Student: A phenylalanine on one of the target's helices, with a second right beside it, marks this site. The target is a response regulator receiver domain from Rhizobium, and the binder is an 89-residue minibinder.

Target: MSEVAKLDGKKILIVEDEFFLAVDTAQSLEDAGAHVLGPCGNKDEALRILAEHSPSAALLDINLGDGSDFTVAEALAVRGIPFVFMTGYDLELIPPQFAGVARLQKPMRLRQIVDALETII

Starting binder: SNLEEEVRRQVGELKDPEAIEFMIELVESTVILAKFKPGGSPEDVAEEHIERAKKDKAFKRNAELRRYLNDPKGYEEIKDFIVRVLRRQ

A model of the two together, with the target as the first chain:
């Protein structure tokens, strides 16, 4: 009962350059009642969305194409938008200012994603 | 089920199982992506998703995929196939 209501009506930005995962995650979150912004695969698209929308939370891949880039994370932090990092098995260095940000290791299950998002919203 | 089989026939010239699976995922995920682009033309959605797929690590590491999707013939064939799939949704 409460799981269905956890993300109902919440706007979730998804930033993920692995296009299969981005689309699958978007569909899963929509099925759970969220409104997905994106899904987008690069920082420029993510920043355009943030200029026009205020997500309730974001799922953000640490590795966006050309290596680790924290521009989107910084933009989310400045706007006070909570987010969760999605990480692979690679050695990914997270700047100290984001050390407290929750991390989900790929591959992720829907329940893990929903629980992480609900916790930070 | 039927869409995966259709993709296998469409890309029948590919021999590498990883390349074939990539193409299946490309087509299936484009169908899902279209749901998030309700005003977009099927051609634009297909082109957008193919170009995004070409940036994927699996694509870059797979020479058969690169030859297929960087060849205008292969690109247009798969784009046209995806458009037909989207139009029947």
């Amino acid at each position: 009962m409460s799981e269905v209501a956890k993300l109902d009506g919440k706007k979730i930005l998804i930033v993920e350059d692995e296009f299969f995962l981005a689309v699958d995650t978007a569909q899963s979150l929509e099925d759970a009642g969220a409104h997905v912004l994106g899904p987008c695969g690069n920082k420029d698209e993510a920043l355009r969305i943030l200029a026009e929308h205020s997500p309730s939370a974001a799922l953000l891949d640490i590795n966006l194409g050309d290596g680790s880039d924290f521009t989107v994370a910084e933009a989310l932090a400045v706007r006070g938008i909570p987010f969760v990092f999605m990480t692979g098995y690679d050695l990914e260095l997270i700047p100290p200012q984001f050390a407290g940000v929750a991390r989900l290791q790929k591959p992720m299950r829907l329940r893990q994603i929903v629980d992480a998002l609900e916790t930070i919203i | 089920s039927n869409l995966e089989e259709e993709v296998r026939r469409q890309v029948g010239e590919l021999k590498d199982p990883e390349a074939i699976e990539f193409m299946i995922e490309l087509v299936e995920s484009t169908v899902i992506l279209a749901k998030f682009k309700p005003g977009g033309s099927p051609e634009d959605v297909a082109e957008e998703h193919i170009e995004r797929a070409k940036k994927d690590k699996a694509f870059k590491r797979n020479a058969e995929l690169r030859r297929y999707l960087n060849d205008p013939k292969g690109y247009e064939e798969i784009k046209d196939f995806i458009v037909r799939v989207l139009r029947r949704q």

Tutor: That residue is the target's Phe19, followed by Phe20. The binder meets them with its second and third helices. Every structure and binding outcome here is computed, not measured.

Student: Which way does binding move with Thr30Ile and Phe36Leu in the binder?

Tutor: Sharply upward, in the prediction. Thr30 has no steady contact, whereas Ile30 grazes the target's Phe19. Phe36 lies against the target's Ala26, Gln27, Glu30, Val36 and Pro39; Leu36 keeps only Glu30. The binder's Ser29 and Leu33 now reach Phe19, though its Phe22 and Asp56 let go. The helix may sit better, but neither substitution can claim the credit alone. This becomes the working design.

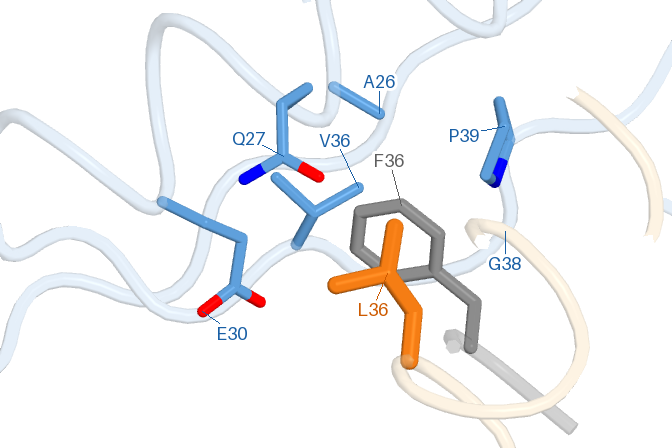
Phe36Leu near the target's Ala26, Gln27, Glu30 and Pro39, with the old side chain gray, the new one orange and target residues blue. Dashes in these pictures mark polar contacts in a single prediction; only those that persist from model to model count as bonds in the text.

Student: Could Glu25Val strengthen binding?

Tutor: No, it is predicted to weaken it. Both side chains touch the target's Phe20, and valine removes a like charge near its Asp24, so contacts don't explain the loss. Glu25 stays.

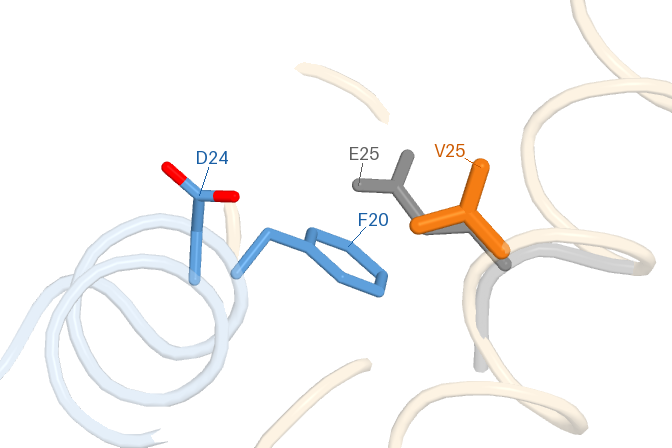
Glu25Val beside the target's Phe20 and Asp24.

Student: Does a mutant with Ser29His and Asp56Asn gain or lose affinity?

Tutor: It gains predicted affinity. His29 keeps serine's contacts with the target's Phe19, Phe20 and Val23 and adds a hydrogen bond to Asp24. In a binder loop, Asn56 still touches Phe20 and gains a hydrogen bond to the target's Glu18. Both plausibly suit this acidic surface, and both join the working design.

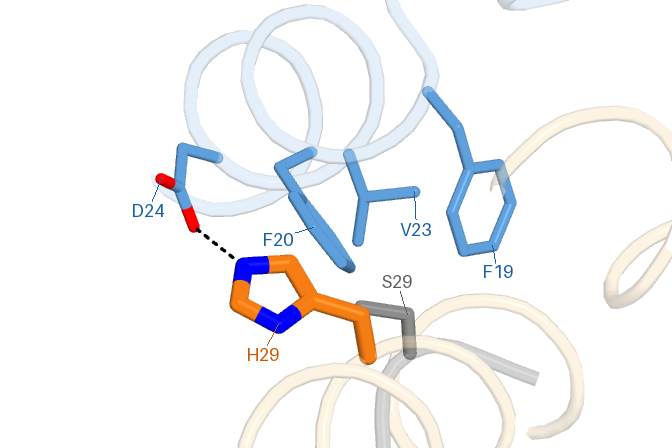
Ser29His with the target's Phe19, Phe20, Val23 and Asp24.

Student: Phe22Met with Ile32Leu: tighter, looser or the same?

Tutor: Much looser, as modelled. Phe22 rests on the target's Phe20, and Ile32 on its Val23 and Gln27. The mutant has no reliable pose to compare, so we keep both originals.

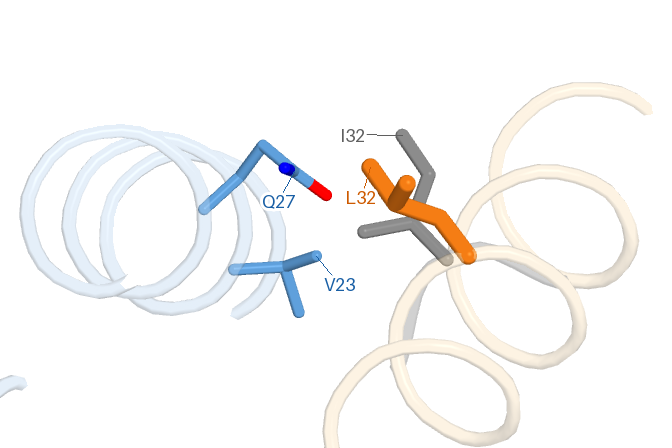
Ile32Leu near the target's Val23 and Gln27.

Student: Where do Lys37Leu and Arg52Lys take binding?

Tutor: Far downward, by prediction. Lys37 and Arg52 hydrogen-bond to the target's backbone at Val36 and Glu16, respectively. Leu37 merely touches the target's Gly38, and Lys52 keeps only the Phe19 contact. Losing these bonds may be the cost, and the pair is dropped.

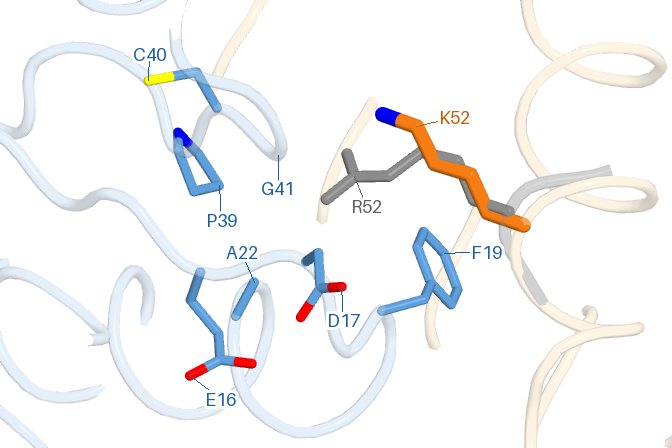
Arg52Lys near the target's Glu16, Phe19 and Cys40.

Student: Might Glu25Ala with His29Ser improve binding?

Tutor: No, weaker binding is expected. Ala25 still touches the target's Phe20, but Ser29 gives up the Asp24 hydrogen bond, and the binder's Ile30 leaves Phe19. That fits a role for histidine without isolating it. Neither is kept.

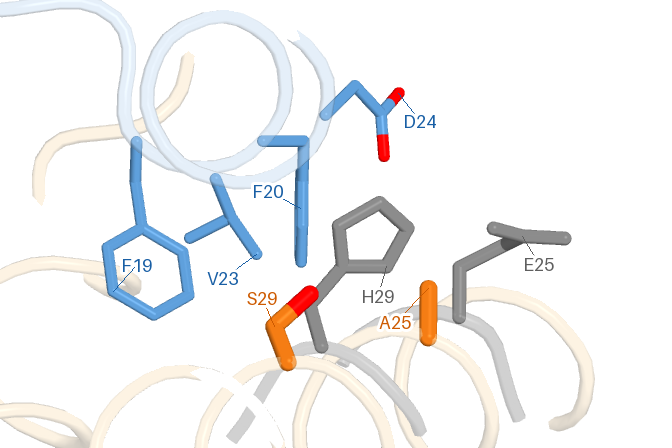
His29Ser and Glu25Ala by the target's Phe19, Phe20, Val23 and Asp24.

Student: Is affinity gained or lost with His29Phe and Leu36Glu?

Tutor: Much is lost in the prediction, and no dependable pose emerges. Phenylalanine cannot make histidine's hydrogen bond, and glutamate would bring negative charge near the target's Glu30. Either might matter; we take neither.

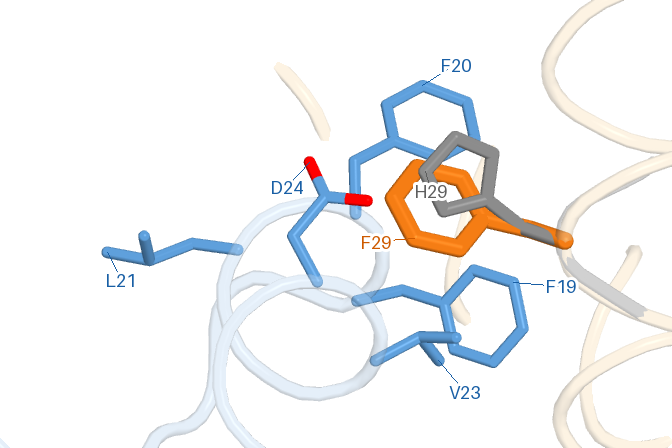
His29Phe, laid onto the earlier design's pose, near the target's Phe19, Phe20, Val23 and Asp24.

Student: What is the verdict on Leu33His with Asn56Phe?

Tutor: Far looser in the model, with a different pose. Leu33 touches the target's Phe19, Val23 and Pro39; His33 instead hydrogen-bonds to its Glu30. Phe56 trades the Glu18 hydrogen bond for packing against the target's Asp17 to Phe19, Ala22, Cys40 and Gly41. These new contacts apparently don't compensate, so the working design stands.

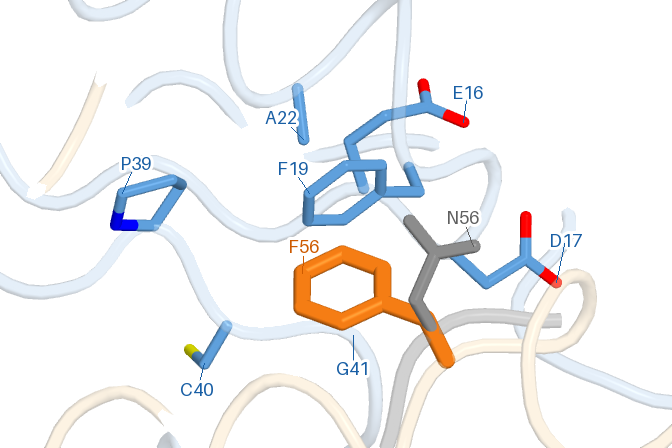
Asn56Phe, with the old binder laid onto the new pose, near the target's Asp17, Phe19, Ala22 and Cys40.

Student: Which direction for Glu25Gln with Leu26Phe?

Tutor: Downward, the prediction says. Position 25 still touches the target's Phe20, and position 26 both phenylalanines. Unchanged partners leave the loss unexplained, and the pair is set aside.

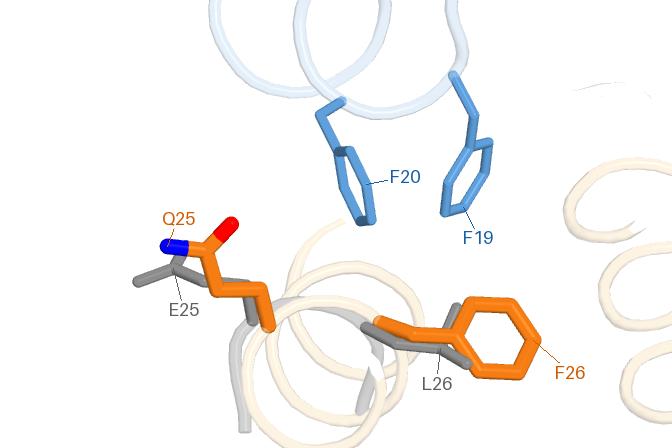
Leu26Phe and Glu25Gln against the target's Phe19 and Phe20.

Student: Could Leu36Arg with Asn56His boost binding?

Tutor: No, predicted binding falls steeply. Arginine might seem a match for the target's Glu30, but Leu36 also covers Ala26 and Gln27, while Asn56 bonds to Glu18. No trustworthy pose shows what replaces those contacts, and both originals stay.

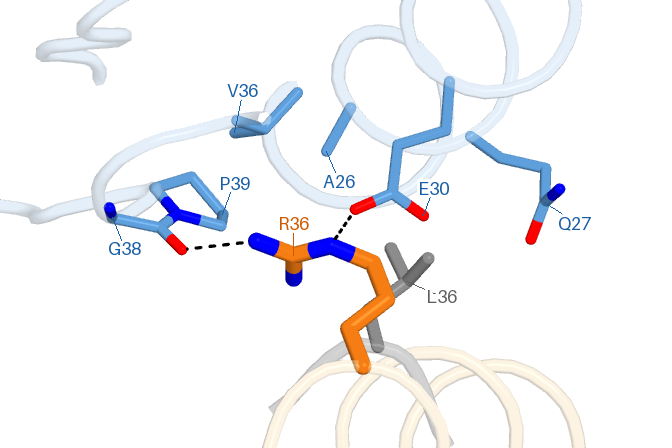
Leu36Arg near the target's Ala26, Gln27 and Glu30.

Student: Do Arg52Tyr and Ala53Leu gain or lose affinity?

Tutor: They lose heavily, as computed. Tyr52 retains the bond to the target's Glu16 backbone and the Phe19 contact, adding Asp17 and Gly41. Ala53 only brushes Phe19, whereas Leu53 meets Phe20. The binder's Leu33 loses Phe19, so the added bulk may disturb the fit. We discard them.

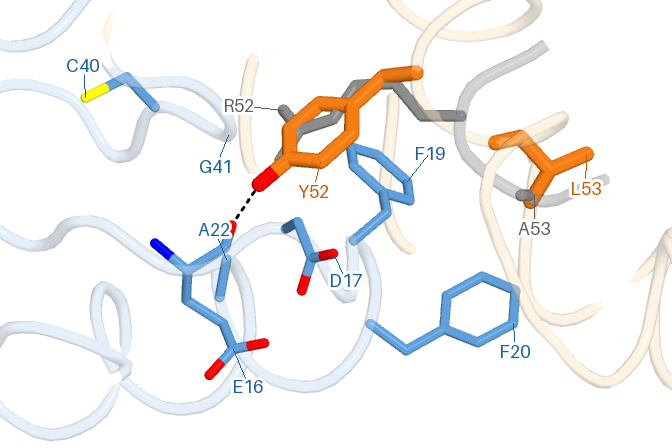
Arg52Tyr and Ala53Leu near the target's Glu16, Asp17, Phe19 and Phe20.

Student: Leu36Tyr: tighter, looser or the same?

Tutor: Predicted to be much looser. Tyrosine keeps the target's Ala26 and Glu30 and hydrogen-bonds to Gln27. The binder's Ile32 loses Gln27, and its Lys37 swaps the backbone bond for a salt bridge with the target's Glu45. The ring may be too bulky here, so leucine stays.

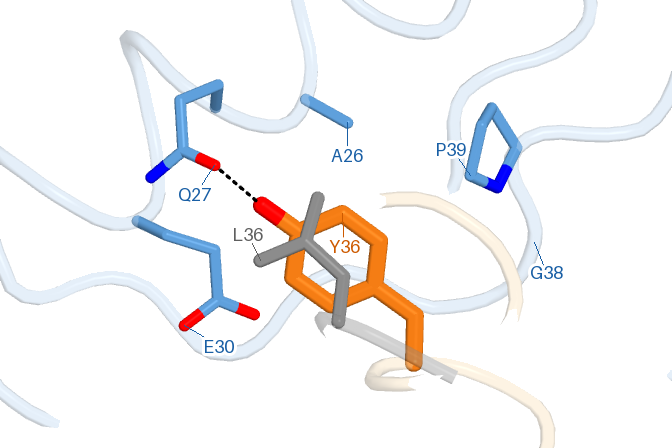
Leu36Tyr by the target's Ala26, Gln27 and Glu30.

Student: Which way does Leu36Gln move binding?

Tutor: Steeply down in the prediction, without a credible pose. Glutamine is near leucine's size but polar, suggesting that the patch by the target's Ala26 prefers a nonpolar partner. It is not kept.

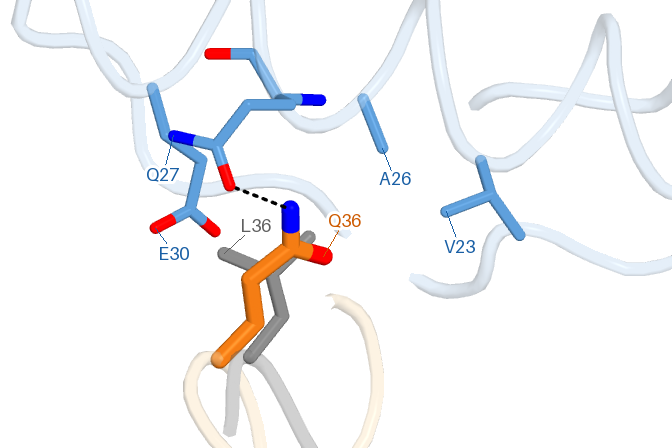
Leu36Gln near the target's Ala26, Gln27 and Glu30.

Student: Can Ile32Met with Leu36Tyr raise affinity?

Tutor: No, a large drop is predicted. Both original side chains touch the target's Gln27, and the mutant's placement is uncertain. Tyrosine is costly by itself, so we learn little about methionine and keep neither.

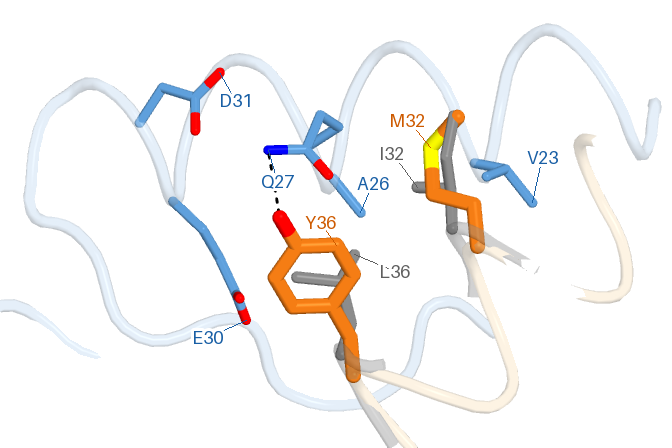
Leu36Tyr and Ile32Met near the target's Val23, Ala26, Gln27 and Glu30.

Student: Does His49Gly gain or lose affinity?

Tutor: It gains, according to the model. His49 on the third helix presses against the target's Phe19, which glycine hardly reaches. The binder's Leu36 now meets the target's Pro39, and Lys37 exchanges its backbone bond for contact with Gly38 and a salt bridge to Glu45. Removing bulk may let the binder settle, since that bridge also appears in the weaker Leu36Tyr mutant. Gly49 enters the working design.

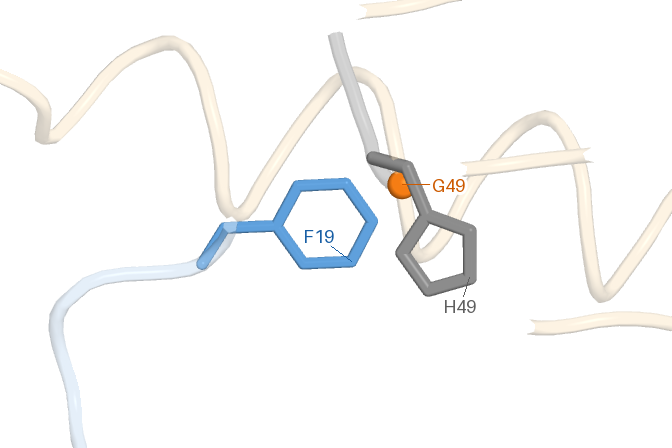
His49Gly beside the target's Phe19.

Student: Your verdict on Ile32Leu alone?

Tutor: About the same predicted binding. Leucine keeps the target's Val23 but loses Gln27, while the binder's His29 packs against Asp24. This points to Phe22Met, or the combination, in the earlier loss, although the background now differs. Ile32 stays.

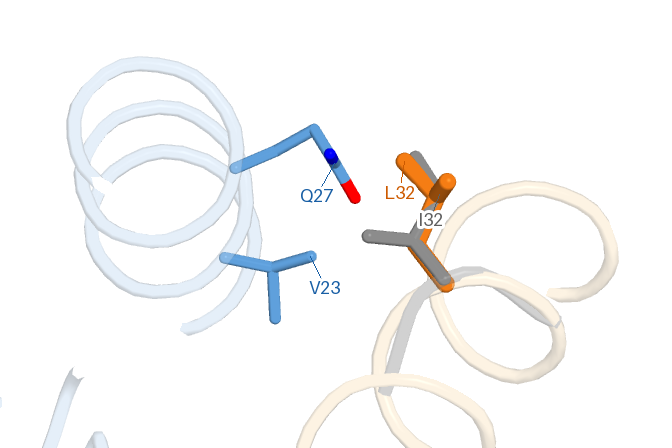
Ile32Leu next to the target's Val23 and Gln27.

Student: Where does binding go with His29Met and Lys37Asn?

Tutor: Downward, as predicted. Met29 preserves the nonpolar contacts but cannot bond to the target's Asp24. Asn37 replaces the Glu45 salt bridge with a bond to the Gly38 backbone, and the binder's Leu36 loses Ala26 and Pro39. Any of these losses could contribute; the pair is dropped.

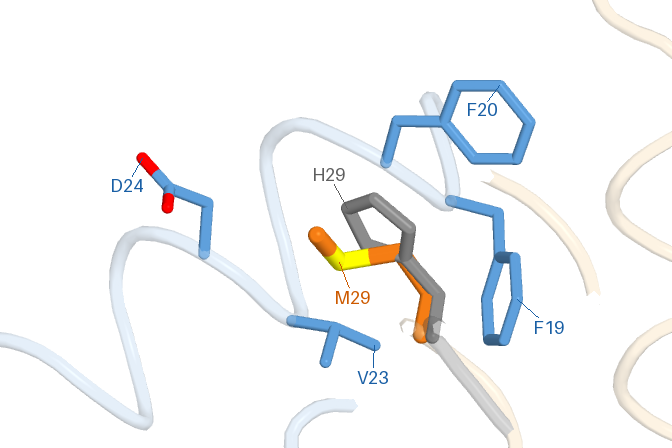
His29Met with the target's Phe19, Phe20, Val23 and Asp24.

Student: Could His29Lys boost binding?

Tutor: No, it is expected to stay about level. Lysine covers the same nonpolar residues and replaces the hydrogen bond to the target's Asp24 with a salt bridge, though the binder's Glu25 now sits near that acid. Either link seems to serve, and His29 remains.

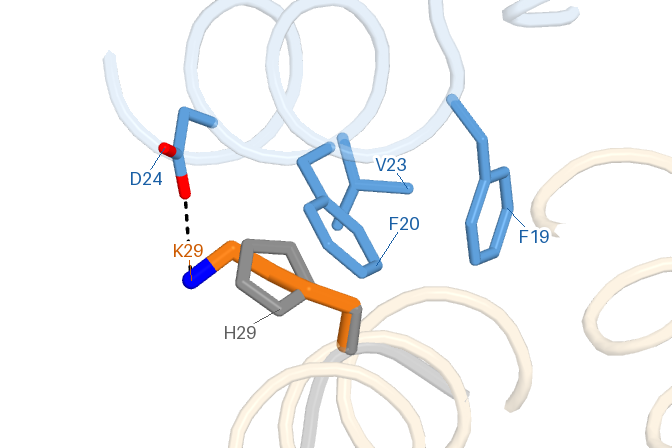
His29Lys by the target's Phe19, Phe20, Val23 and Asp24.

Student: Do Glu25Asn and Leu26Asp gain or lose affinity?

Tutor: They lose a great deal of predicted affinity. Both positions still touch the target's Phe20, but position 26 loses Phe19. A short, charged side chain probably suits those rings poorly, though Asn25 may contribute. Neither is kept.

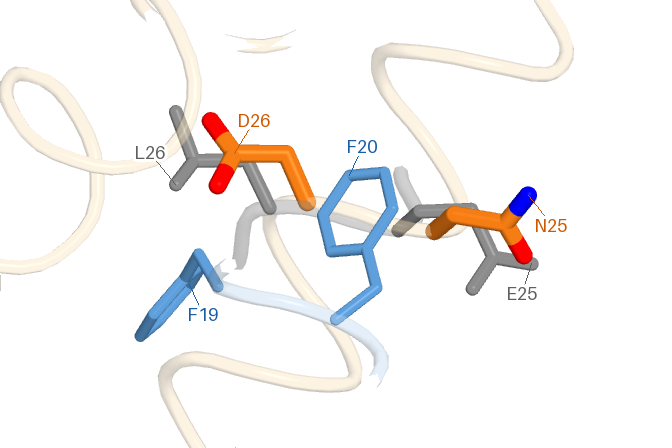
Leu26Asp and Glu25Asn near the target's Phe19 and Phe20.

Student: Which design is best overall?

Tutor: The one carrying Ser29His, Thr30Ile, Phe36Leu, His49Gly and Asp56Asn. Its interface is confidently modelled, and it is predicted to bind far better than the start.

Final binder: SNLEEEVRRQVGELKDPEAIEFMIELVEHIVILAKLKPGGSPEDVAEEGIERAKKNKAFKRNAELRRYLNDPKGYEEIKDFIVRVLRRQ

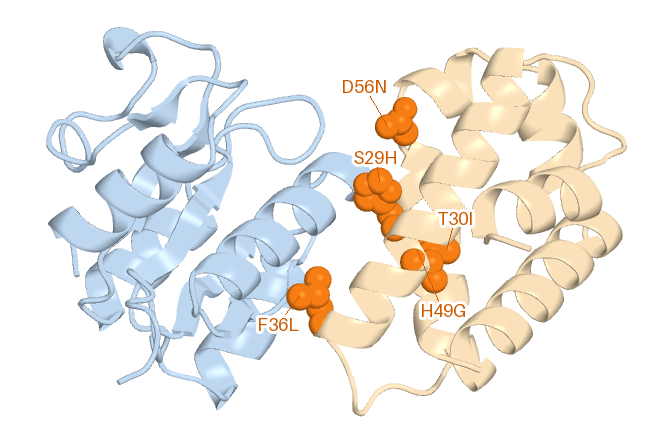
The final complex, with the target pale blue, the binder pale orange and side chains that differ from the start as orange spheres.

Student: What does this target want from a binder?

Tutor: The predictions favor nonpolar cover for its Phe19, Phe20 and Val23, supplied by the binder's Phe22, Leu26, Ile30, Leu33 and Ile32, where leucine also serves. They favor leucine at 36, facing the target's Ala26 and Pro39, and glycine over histidine at 49.

Around that core, they favor histidine or lysine at 29 to reach the target's Asp24, Lys37 for its Glu45, and Arg52 for its Glu16 and Pro39 backbone. Glu25 is worth retaining, for unclear reasons, while Asn56 has no steady contact in the final complex.

They argue against polar or bulky side chains at 36 and, less certainly because those substitutions come in pairs, against an acid at 26 or large nonpolar additions at 52, 53 and 56.